Antibody mutations against a Salmonella enterica decoration protein

How does an antibody hold a surface where oily side chains lie right beside polar ones? This site on the decoration protein from Salmonella enterica posed that problem. Its strands offered leucine, methionine and phenylalanine, its helix offered small alanines, and around them lay aspartates and backbone groups that would need new partners once water was displaced.

The target sequence: MANPNFSPSWPLYKDADGVNVSALPIKAIKYANDGSANAEFDGPYADQYMSAQTVAVFKTEVGGYLFRSQYGELLYMSKTAFEANYTSASGSVANAETADK

The starting antibody Fv: VH: EVQLQESGPSLVKPSQTLSLTCSVTGDSVTSHAWSWIRKFPGNKLEYMGYILRSGSTYYHPSLKSRISITRDTSKNQYYLQLNSVTTEDTATYYCARRTPSYWGQGTSVTVSS VL: DIVLTQSPATLSVTPGDSVSLSCRASQSVNFFLHWYQQKSHESPRLLIKYARYLASGIPSRFSGSGSGTDFTLSINSVETEDFGMYFCQQYQSSLTTFGGGTKLEIK

Structures and binding effects alike came from computational prediction, with no experimental measurement behind them. Numbering runs sequentially along each chain. Antibody residues are labelled heavy or light, and the others belong to the target.

At the start, the heavy chain covered the helical stretch around target T80 and A84, while the light chain lay across F67, L75 and M77 and reached out to D17. Each mutant was compared with the parent, meaning the best design up to that point.

Mutant 1. Light Y91F was predicted to boost binding. This CDR-L3 ring lay against target M77 and N85 with or without its hydroxyl, and elsewhere light Y50 gained a hydrogen bond to D15. The hydroxyl had shown no bond to the target, so removing it may have spared the cost of burying a polar group. This mutant became the parent.

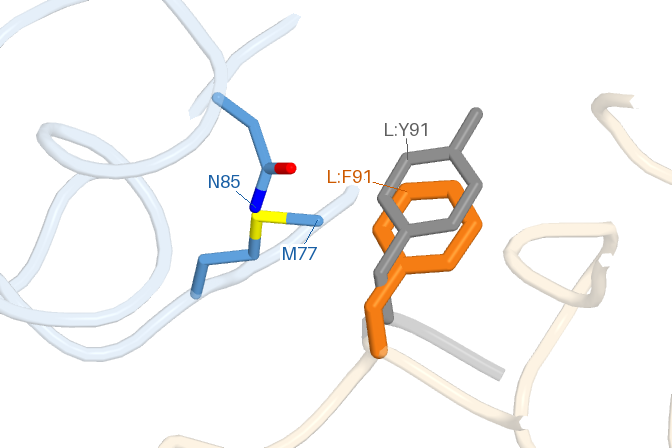
Light Y91F beside target M77 and N85, with the old side chain gray, the new one orange and target residues blue. These views use one predicted model apiece and draw its polar contacts as dashes; only those that persist from model to model count as bonds in the text.

Mutant 2. Heavy L52I with light F31L was predicted to diminish binding sharply. In the parent, heavy L52 in CDR-H2 rested on target T80, E83 and A84, and light F31 in CDR-L1 covered L75. The mutant yielded no reliable complex, leaving no new contacts to read and no way to divide the blame.

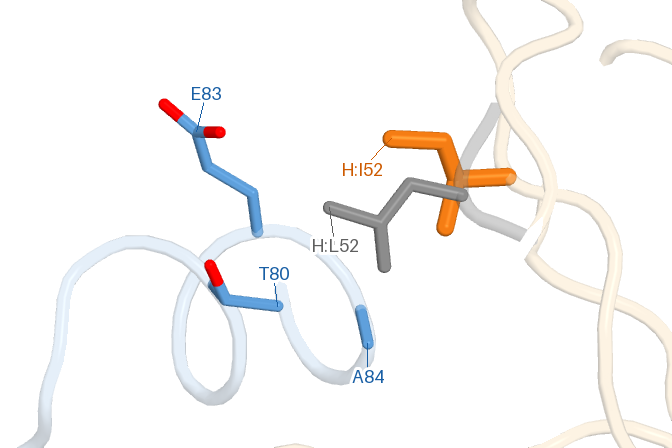
Heavy L52I with target T80, E83 and A84.

Mutant 3. For light F91H and Q92M, the prediction was greatly diminished binding. The histidine hydrogen-bonded to target N85 but gave up the packing against M77. Methionine lost the glutamine's bond to the Y76 backbone and only grazed its surroundings. The new polar contacts, including one from heavy R98 to N85, apparently could not compensate.

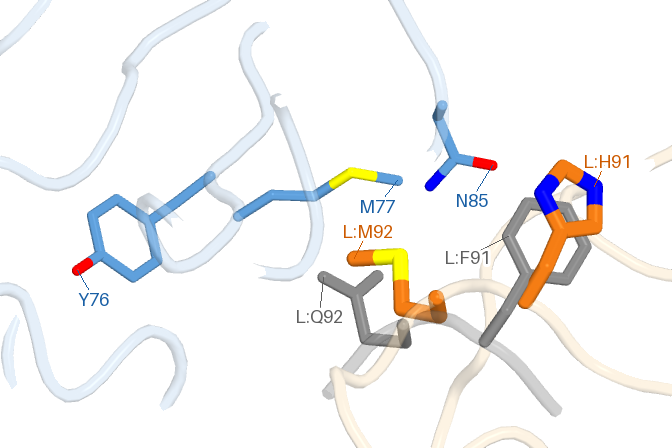
Light F91H and Q92M with target Y76, M77 and N85.

Mutant 4. Light F91L and S94T together diminished predicted binding. Threonine, also in CDR-L3, preserved the serine's hydrogen bond to target S78 and its contact with T80. Leucine made a backbone hydrogen bond with N85 but no longer leaned on M77, which made the missing ring the likelier cause.

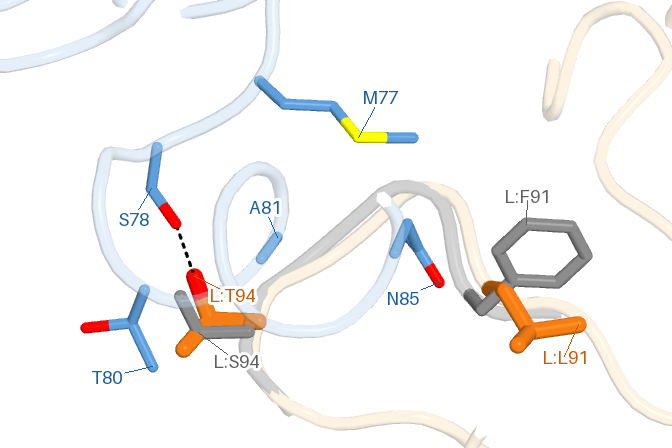
Light S94T and F91L with target M77, S78, T80 and N85.

Mutant 5. Heavy L52N plus light Y53M was expected to diminish binding severely. Asparagine scarcely reached the helix that leucine had covered. Methionine in CDR-L2 replaced a glancing tyrosine, meeting target V19 and Q70 and forming a backbone bond with Y71. The antibody shifted, gaining some contacts while heavy Y50 left T80. Weaker packing on the helix was one plausible explanation.

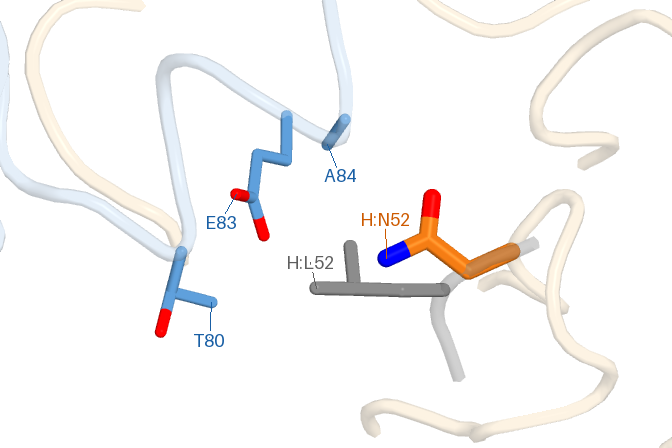
Heavy L52N with target T80, E83 and A84.

Mutant 6. With light N30G and S94D, modelled binding got a boost. Glycine in CDR-L1 surrendered most of the asparagine's contact with target L75. Aspartate kept the serine's contacts with S78 and T80 and added a hydrogen bond to the A81 backbone, plausibly because a carboxylate suits the free amide groups at the start of a helix. The antibody also resettled, bringing heavy H32 and R97 against A16 and bonding heavy R53 to the Y86 backbone. Neither mutation was tested alone, and both entered the new parent.

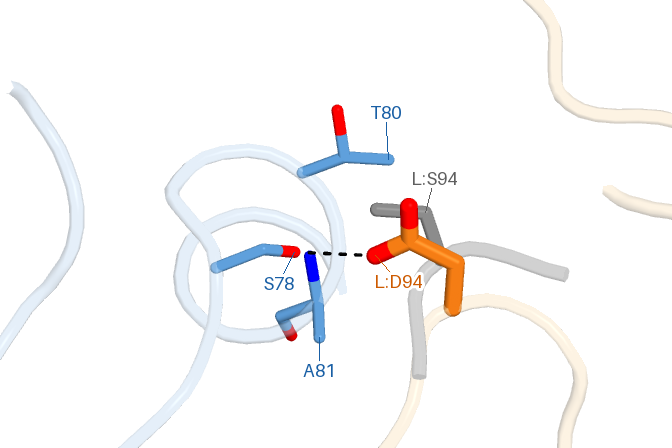
Light S94D with target S78, T80 and A81.

Mutant 7. Heavy R98F and light G30F were predicted to diminish binding. Both added packing: heavy F98 in CDR-H3 touched target N85 as well as A84, and light F30 covered F58, L75 and Y76. However, light Q92 lost its own contact with F58, and heavy R53 and R97 let go of Y86 and A16. The added rings may have displaced useful neighbors.

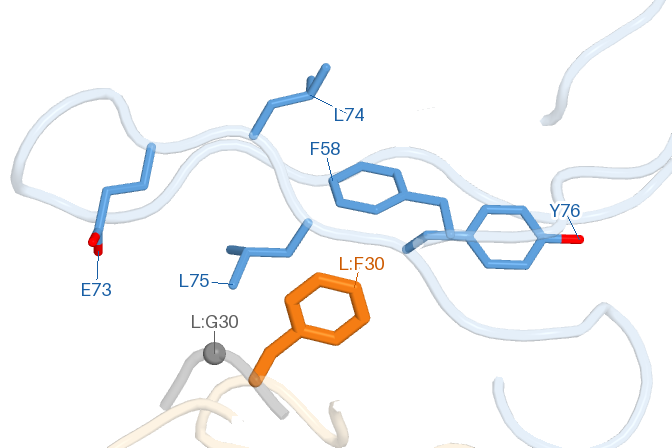
Light G30F with target F58, L75 and Y76.

Mutant 8. Light S28A with S93T also diminished computed binding. Position 28 in CDR-L1 only brushed target F58 in either form, and alanine lost a faint contact with E73. Position 93 in CDR-L3 remained at the fringe of A81. Such small differences did not explain the result.

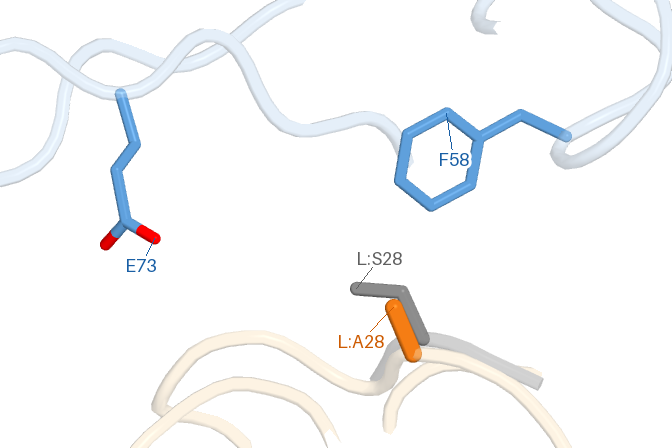
Light S28A with target F58 and E73.

Mutant 9. Light Q27I and F32M, both in CDR-L1, were predicted to diminish binding by a wide margin. Isoleucine could not reproduce the glutamine's hydrogen bond to the backbone of target V57. Methionine still met F67 and M77 but missed L75, which the ring had also covered. Either loss could have mattered.

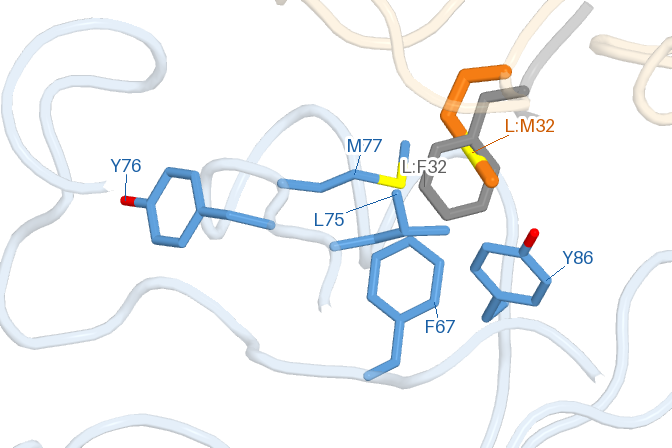
Light F32M with target F67, L75 and M77.

Mutant 10. Light F32Y with Q92M left predicted binding much diminished. Tyrosine retained the ring's hydrophobic contacts and added a hydrogen bond to target Y86. Methionine nestled against F58, L75 and M77, but the bond to the Y76 backbone vanished, as in mutant 3. Heavy-chain contacts with A16 and Y86 were lost too. The repetition cast suspicion on Q92M without clearing the tyrosine.

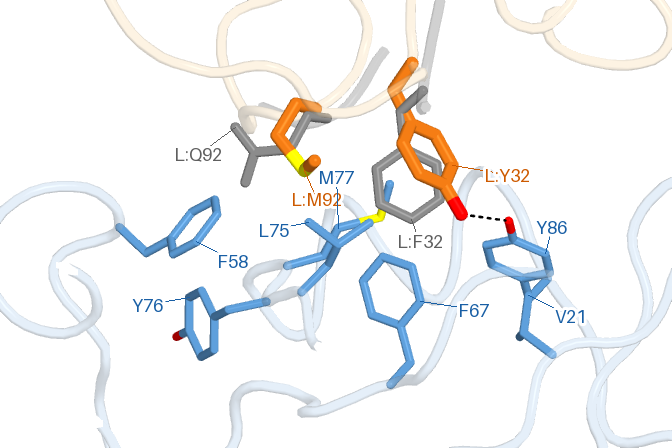
Light F32Y and Q92M with target F58, F67, L75, Y76, M77 and Y86.

Mutant 11. Heavy H32F and light Y50H diminished binding in the model. The phenylalanine in CDR-H1 extended its reach from target A16 to D15 and T87, while heavy R53 left T87. In CDR-L2, histidine kept the tyrosine's contact with V19 and hydrogen bond to Y86, but lost the bond to D15 and the packing against Y86. The shorter side chain seemed unable to span that site.

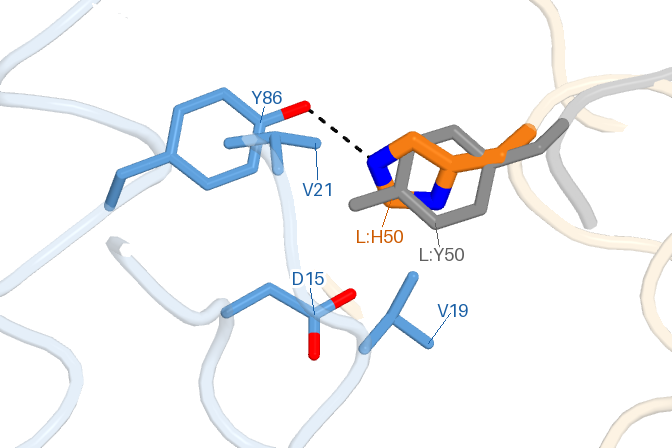
Light Y50H with target D15, V19 and Y86.

Mutant 12. For light R52Y and S93Y, the forecast was diminished binding. Both replaced residues that had hardly engaged the target. Light Y52 in CDR-L2 hydrogen-bonded to target Y71, and light Y93 settled against F58. Meanwhile light Q92 lost F58 and heavy R97 lost A16, so the gains may have come at the expense of existing contacts.

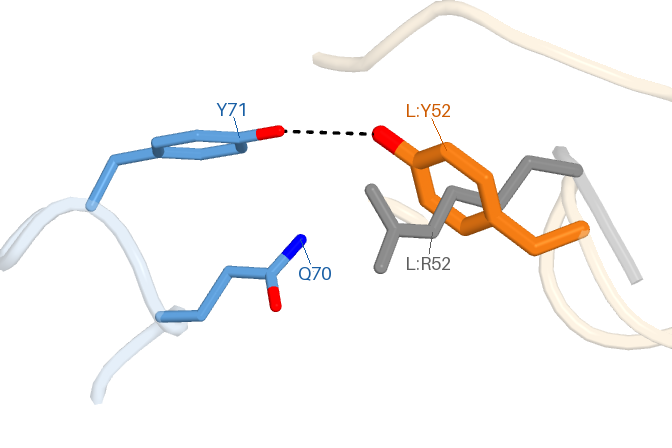
Light R52Y with target Q70 and Y71.

Mutant 13. Heavy R98L paired with light G30F was predicted to diminish binding. Leucine touched target A84, as arginine had. Light F30 again spread over F58, L75 and Y76, and again light Q92 lost F58, while light F31 left S69. The shared outcome with mutant 7 suggested crowding at light position 30, although heavy position 98 had changed both times.

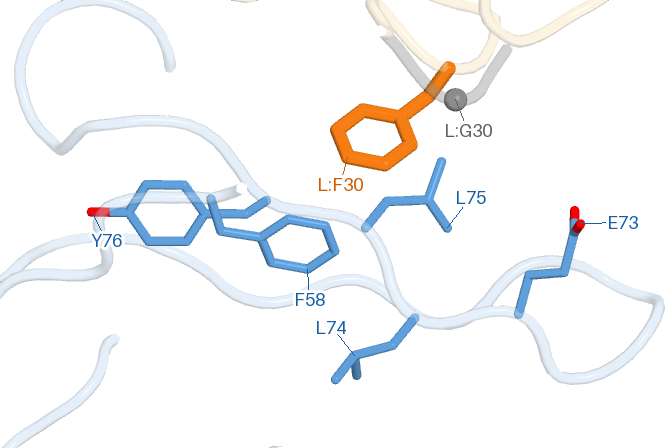
Light G30F with target F58, L75 and Y76.

Mutant 14. Light F31V and Y50F drastically diminished predicted binding, and no trustworthy complex emerged. Valine removed a ring that had rested on target S69 and L75. Phenylalanine removed the hydroxyl that had bonded to D15 and Y86. Their separate effects could not be read.

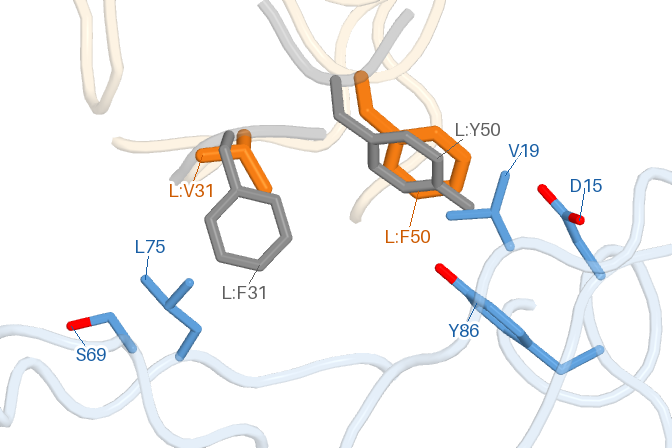
Light Y50F and F31V with target D15, S69, L75 and Y86.

Mutant 15. Heavy A33Y with heavy Y50L was predicted to diminish binding strongly. In the parent, heavy A33 in CDR-H1 met target A84, and heavy Y50 in CDR-H2 covered T80 and A84. The mutant could not be placed with confidence, perhaps because swapping a methyl for a ring, and a ring for leucine, spoiled a close fit around the helix.

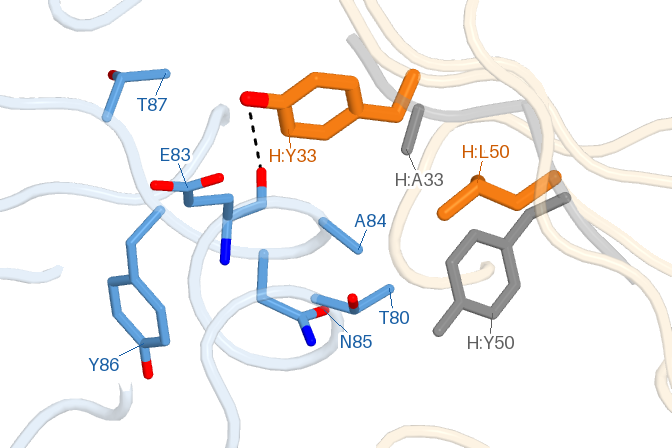
Heavy A33Y and Y50L with target T80 and A84.

Mutant 16. Light Y50F and F91I produced a steep drop in expected binding. Light F50 still touched target Y86 but lost V19 and the hydrogen bonds to D15 and Y86. Light I91 kept M77 and lost N85. Unlike the hydroxyl removed in mutant 1, this one had partners, which probably made it costly to lose, though the isoleucine may have contributed.

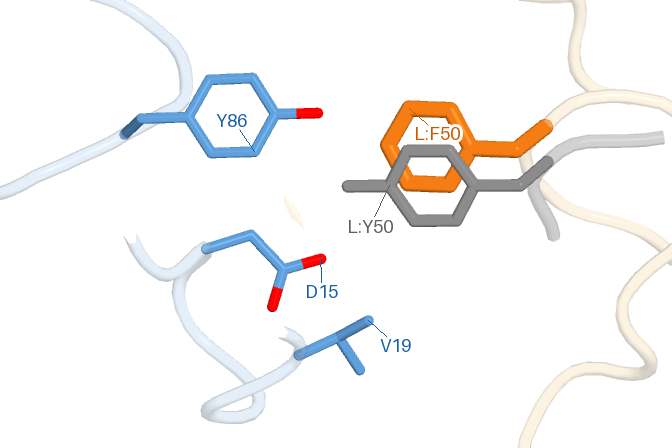
Light Y50F with target D15, V19 and Y86.

Mutant 17. Light F32I, on its own, was predicted to diminish binding. Isoleucine reached target F67, L75 and M77, just as phenylalanine had. Elsewhere the heavy chain gained contacts with N85, but light K49 lost its salt bridge to D17 and light D94 slipped off T80. The flat ring may have seated the whole interface better than a branched chain could.

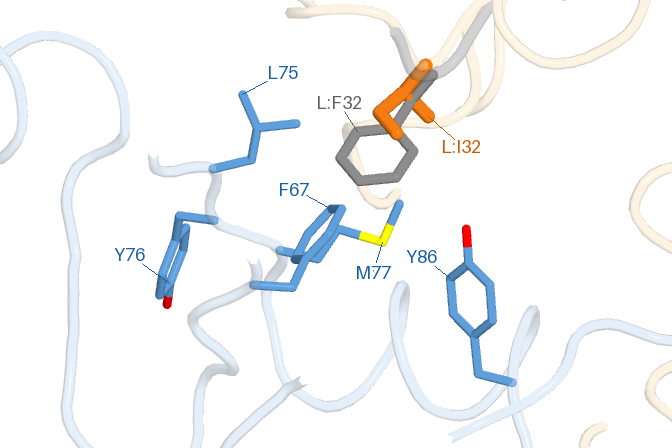
Light F32I with target F67, L75 and M77.

Mutant 18. Heavy R98V and light Q92N were predicted to boost binding. Valine lay against target N85, whereas arginine had touched A84. Asparagine gave up the contact with F58 but kept the hydrogen bond to the Y76 backbone, and heavy R97 gained a bond to the A16 backbone. Shorter side chains may have allowed a closer fit, though the credit could not be split. Both mutations were kept.

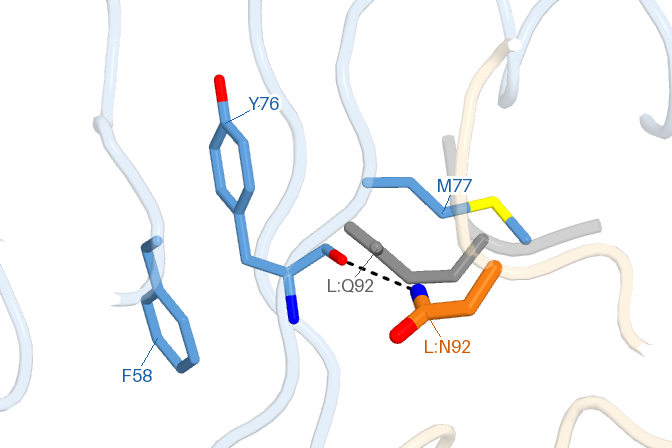
Light Q92N with target F58, Y76 and M77.

That mutant was the best overall. It carried heavy R98V and light N30G, Y91F, Q92N and S94D, and with a confidently modelled interface it was predicted to bind far better than the starting antibody.

The final sequence: VH: EVQLQESGPSLVKPSQTLSLTCSVTGDSVTSHAWSWIRKFPGNKLEYMGYILRSGSTYYHPSLKSRISITRDTSKNQYYLQLNSVTTEDTATYYCARVTPSYWGQGTSVTVSS VL: DIVLTQSPATLSVTPGDSVSLSCRASQSVGFFLHWYQQKSHESPRLLIKYARYLASGIPSRFSGSGSGTDFTLSINSVETEDFGMYFCQQFNSDLTTFGGGTKLEIK

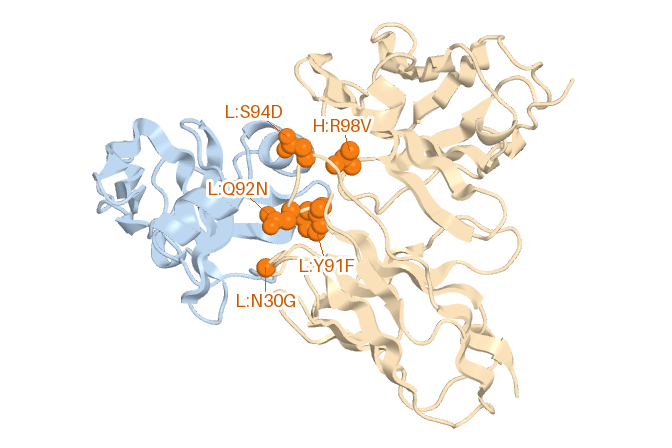
The final complex, with the target pale blue, the antibody pale orange and side chains that differ from the start as orange spheres.

What, then, did this target want? The predictions favored phenylalanine at light 32, over target F67, L75 and M77, and at light 91, against M77 and N85. These positions had the cleanest evidence, from single mutations. Paired mutations also supported keeping light F31 beside L75, and heavy A33, Y50 and L52 around the helix at A84.

Around that core, the predictions favored well-placed polar groups: tyrosine at light 50 for target D15 and Y86, an amide at light 92 for the Y76 backbone, and aspartate at light 94 near S78. In the final model, light K49 and heavy R97 supplied positive charge for D17, and compact residues occupied light 30 and heavy 98.

The changes to avoid, mostly judged in pairs, were replacing the core rings, removing polar groups that already had partners, and adding aromatic bulk at the rim. Extra contacts often accompanied weaker predicted binding when established ones were lost along the way.